Side-chain swaps in an antibody Fv against an anti-sigma factor antagonist

The target is an anti-sigma factor antagonist from Planctomycetota: MPYSLSKHGAAVVAHLTGTVSGSDWVKLIDDLDELIGRGPSRVVLDLTDLESIDSSGLGSIVQLVSRCRMRGSAVGIANPNAFVTGVLEVTRLDQWIGVSKTVDQAIADVGMTS

The starting Fv, numbered sequentially along each chain, is: VH: QVQLVQSGAEVKKPGASVKVSCKASGYTFTSHAIHWVRQAPGQGLEYMGWISGYDGVTNYAQKFQGRVTMTRDTSISTVYMEVRRLRSDDTAVYYCATILSDGDVWGQGTLVTVSS VL: DIVMTQSPSSLSASVGDRVTITCRASQNILIFLHWYQHEPGKAPKLLIYAASNLQGGVTSRFSGSGSGTDFTLTISTLQPEDFATYYCLQAFDSSPTFGGGTKVDIK

All structures here are computed rather than measured, as is every verdict on whether a swap strengthens binding, weakens it or leaves it alone.

The first mutant, VH V57L, comes out far behind the starting design in the prediction. V57, in CDR-H2, rests against target A82 and F83, whereas the leucine mutant cannot be placed on the target with confidence. Leucine is also hydrophobic but is longer and branches farther from the backbone, so this patch may depend on shape as well as nonpolar character.

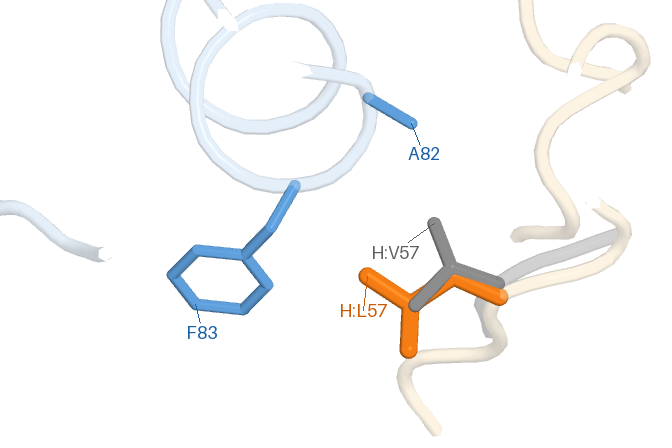
VH V57L, with the old side chain in gray, the new one in orange and target A82 and F83 in blue. Each close-up shows one of several predicted models, with close polar atoms joined by dashes; the text goes by what most predictions agree on, which may be fewer bonds.

VH W50H also falls far behind the starting design, which remains the current lead. The CDR-H2 tryptophan lies against target F83 and G86, and with histidine there is no dependable model of the complex. Because glycine leaves the helix surface open, the broad indole probably covers an area that a smaller, more polar ring cannot.

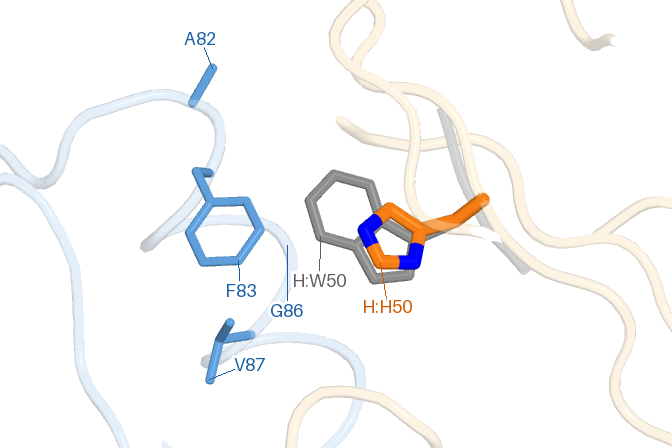
VH W50H laid onto the earlier design's pose, with target A82, F83, G86 and V87.

In CDR-L3, VL F92W ends up far behind the current lead in the prediction. F92 sits against target S55, while the tryptophan mutant has no well-defined placement. Keeping an aromatic ring is not enough, perhaps because the site suits the particular dimensions of a phenyl group.

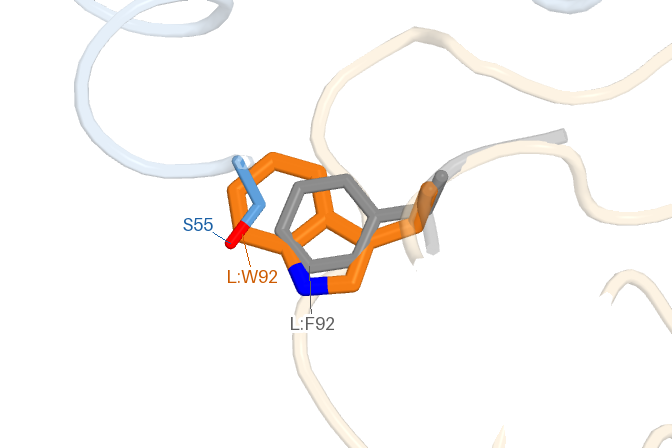
VL F92W beside target S55.

The prediction puts VL F92V behind as well, by a smaller margin. Valine replaces the ring that meets target S55 with a short, branched group, and the bound arrangement is again uncertain. With both a larger and a smaller residue losing ground, phenylalanine appears to offer a useful balance of reach and bulk.

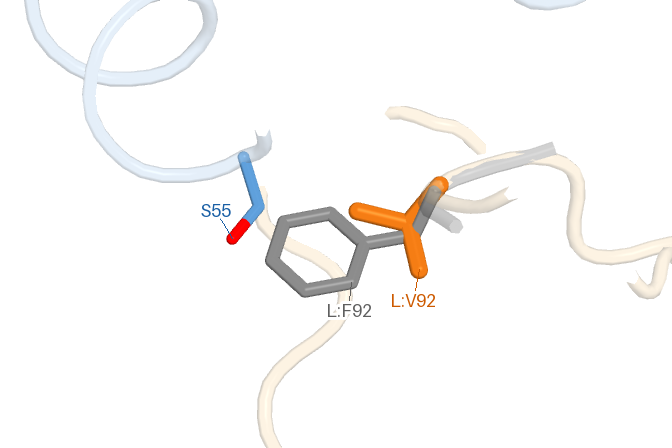
VL F92V beside target S55.

VH D104P, in CDR-H3, comes out far behind. D104 forms a salt bridge with target R92, an arginine that also hydrogen-bonds to VL Y36 and lies against VH I99 and VL H34, L46 and Y49. The mutant yields no reliable complex, but removing the negative charge plausibly leaves this enclosed arginine without compensation. Proline may also distort the loop.

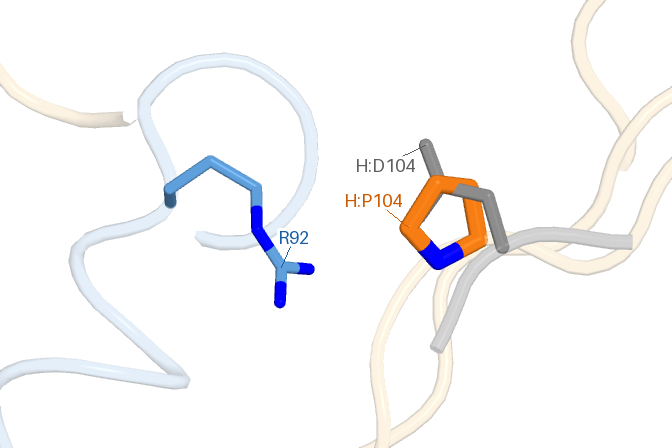
VH D104P with target R92.

With VH S52P, the design falls behind the current lead in the prediction. This CDR-H2 serine only grazes target A82, and the mutant's position on the target is unresolved, so the contacts do not explain the loss. A small polar residue may be needed to maintain the loop that presents VH W50 and V57.

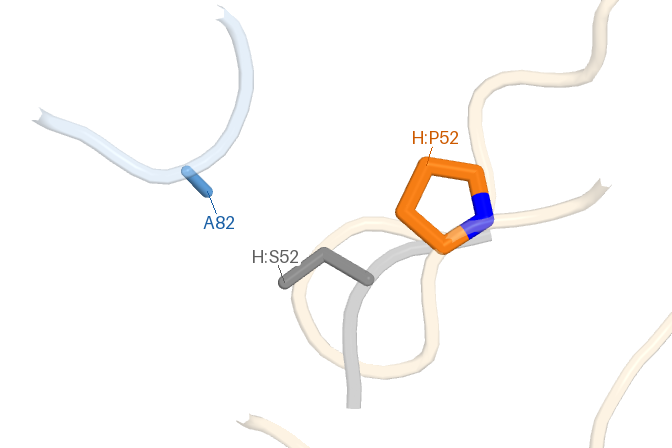
VH S52P near target A82.

VH D55N comes out ahead in the prediction and is carried forward in the current lead. At this CDR-H2 position, aspartate and asparagine alike make only glancing contact with target A82, but the neighboring VH Y54 now settles against that alanine. The swap removes a negative charge with little change in size. Its benefit therefore seems indirect, possibly a small adjustment of the loop that brings the tyrosine onto the target helix.

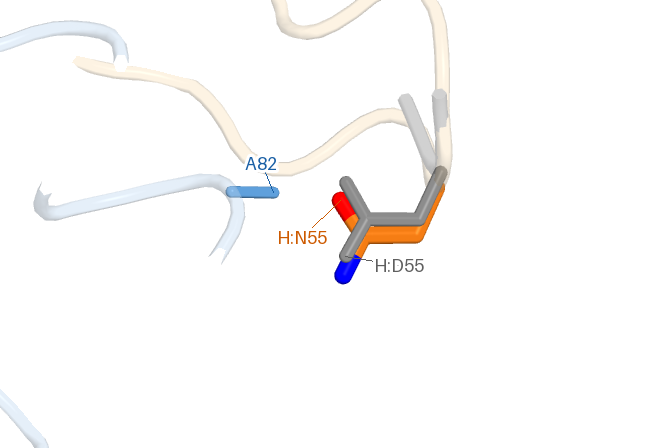
VH D55N near target A82.

Against this new lead, VH D104R lands far behind. The swap puts a positive charge where aspartate paired with target R92, and no trustworthy arrangement emerges. Repulsion and extra bulk may contribute, but the simplest reading of both the proline and arginine mutants is that R92 needs its acidic partner.

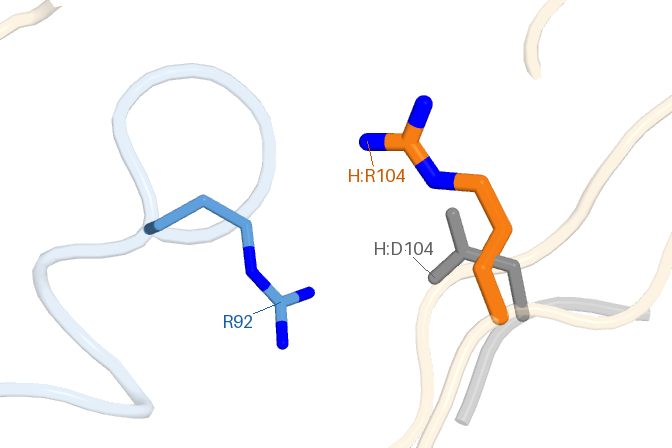
VH D104R with target R92.

The prediction places VH W50Y far behind the current lead. Tyrosine keeps an aromatic face where tryptophan covered target F83 and G86, yet the mutant cannot be positioned reliably. Taken with the histidine result, this suggests that the site depends on the breadth of the fused indole, which a single ring does not reproduce.

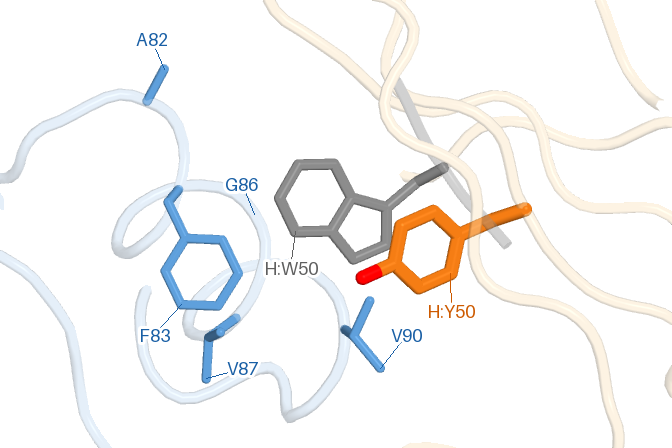
VH W50Y with target A82, F83, G86, V87 and V90.

VH S52I trails far behind in the prediction. Serine has only a marginal contact with target A82 to lose, and the isoleucine mutant offers no credible complex to inspect. Proline and isoleucine both remove the hydroxyl and add nonpolar bulk, so crowding or lost support within CDR-H2 is a reasonable, though unconfirmed, explanation.

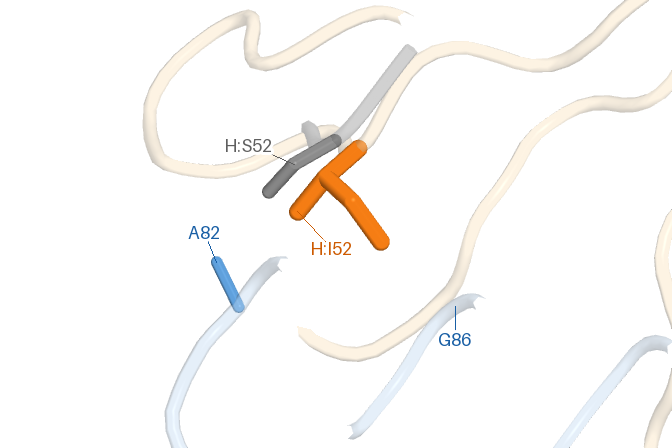
VH S52I near target A82 and G86.

The CDR-L1 double mutant VL I31K/F32Y comes out far behind the current lead. I31 lies against target V62 and W96, and F32 nestles among target L58, V62, T91 and L93. Where the mutant would sit is unclear. A charged lysine and an added hydroxyl could each be costly on this largely hydrophobic surface, but because the swaps are made together, the loss cannot be assigned to either.

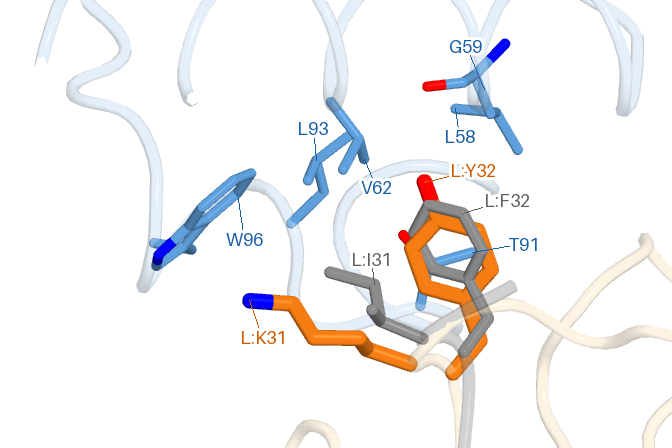
VL I31K/F32Y with target L58, G59, V62, T91, L93 and W96.

VH V57A drops far behind in the prediction. Alanine lacks the methyl branches that valine offers to target A82 and F83, and the modelled complex becomes unreliable. Since leucine also loses heavily, the position appears to call for a close fit, with little tolerance for either more or less side chain.

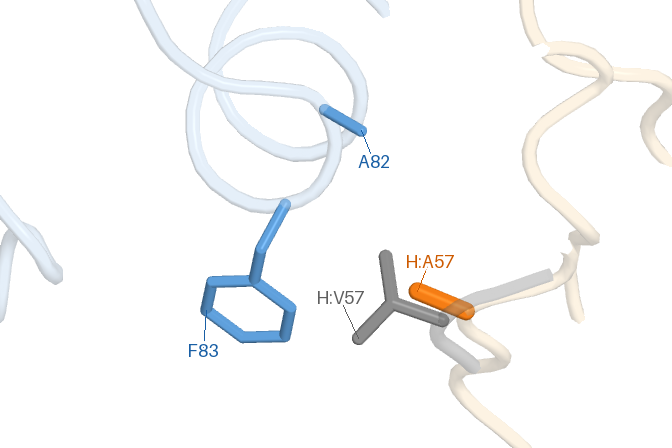
VH V57A with target A82 and F83.

VH I99L, in CDR-H3, comes out far ahead in the prediction and joins D55N in the current lead. Leucine lies against target E89 and R92, just as isoleucine does. The differences appear elsewhere: VH H35 now touches target V90, and VL Q55, in CDR-L2, gains a hydrogen bond to target Q95. The two side chains are isomers, so the swap changes shape while preserving size and hydrophobicity. Moving the branch away from the backbone may let both variable domains seat more closely on the target.

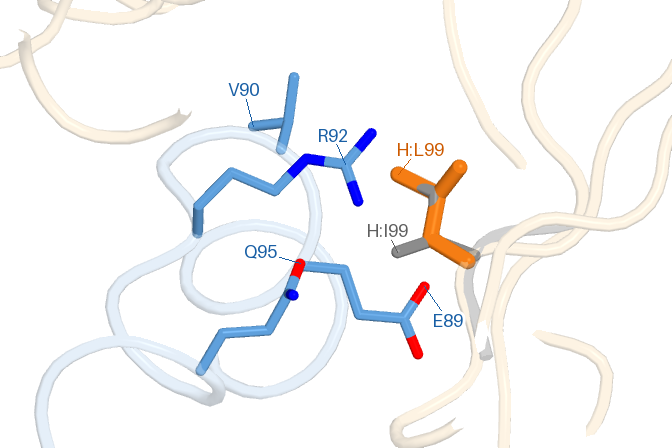
VH I99L with target E89, V90, R92 and Q95.

Compared with that lead, VH H35F is far behind. The CDR-H1 histidine hydrogen-bonds to target E89 and contacts target V90, while the phenylalanine mutant has no convincing placement. A phenyl ring is larger and cannot donate that hydrogen bond, so it probably deprives the glutamate of a polar partner and may crowd the site.

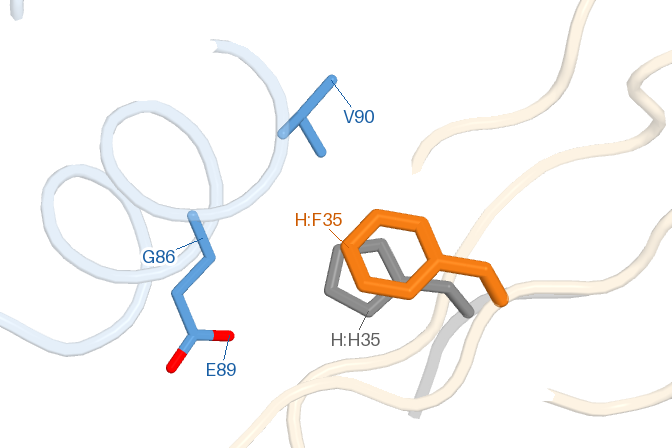
VH H35F with target G86, E89 and V90.

The prediction puts VH S31D/S101K ahead of the current lead, and both swaps are kept. In CDR-H1, S31 only brushes target T85, E89 and K101, whereas D31 forms a salt bridge with target K101. In CDR-H3, VH S101 has no persistent target contact, and the lysine replacing it just skims target Q95. The new charge pair is chemically favorable, but neither swap is tested alone, so the gain belongs to the two together.

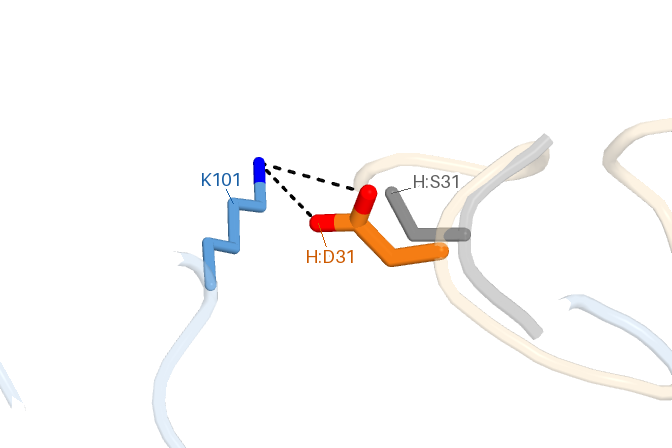
VH S31D with target K101.

The best design overall is VH S31D/D55N/I99L/S101K with an unchanged VL. It comes out far ahead of the starting design in the prediction, and its interface is modelled with confidence.

Its sequences are: VH: QVQLVQSGAEVKKPGASVKVSCKASGYTFTDHAIHWVRQAPGQGLEYMGWISGYNGVTNYAQKFQGRVTMTRDTSISTVYMEVRRLRSDDTAVYYCATLLKDGDVWGQGTLVTVSS VL: DIVMTQSPSSLSASVGDRVTITCRASQNILIFLHWYQHEPGKAPKLLIYAASNLQGGVTSRFSGSGSGTDFTLTISTLQPEDFATYYCLQAFDSSPTFGGGTKVDIK

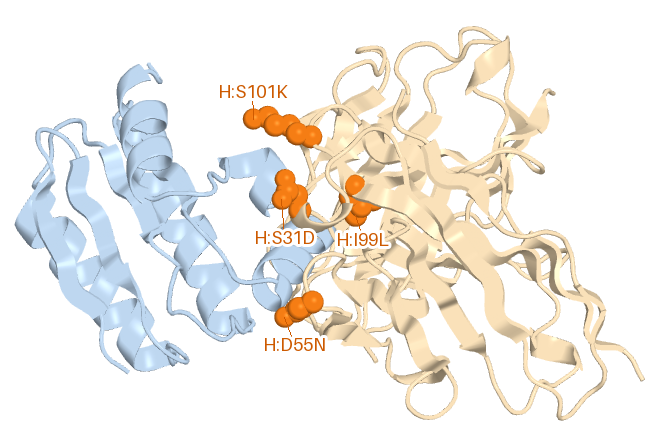
The whole final complex, with the target in pale blue, the binder in pale orange and the side chains that differ from the start as orange spheres.

Against this target, the predictions favor a binder that gives E89 and R92 complementary polar partners and surrounds them with closely fitted nonpolar side chains. Target E89 takes hydrogen bonds from VH H32, VH H35 and the backbone of VH A33. Target R92 pairs with the acidic VH D104 and hydrogen-bonds to VL Y36. At VH 99, which touches both charged residues, leucine is strongly preferred to isoleucine. The surrounding surfaces favor a broad tryptophan at VH 50, a compact valine at VH 57 and phenylalanine at VL 92, with the nonpolar pair VL I31 and F32 covering the patch around target V62. Toward the edge, the predictions favor neutral asparagine over aspartate at VH 55, and the combination of a lysine at VH 101 with an aspartate at VH 31 that reaches target K101.

The predictions disfavor removing or reversing the charge at VH 104, replacing the hydrogen-bonding ring at VH 35 with a nonpolar one, shrinking the ring at VH 50, resizing VH 57 or VL 92 in either direction, and making the CDR-L1 pair more polar. They also argue against nonpolar bulk at VH 52, even though the serine there scarcely meets the target.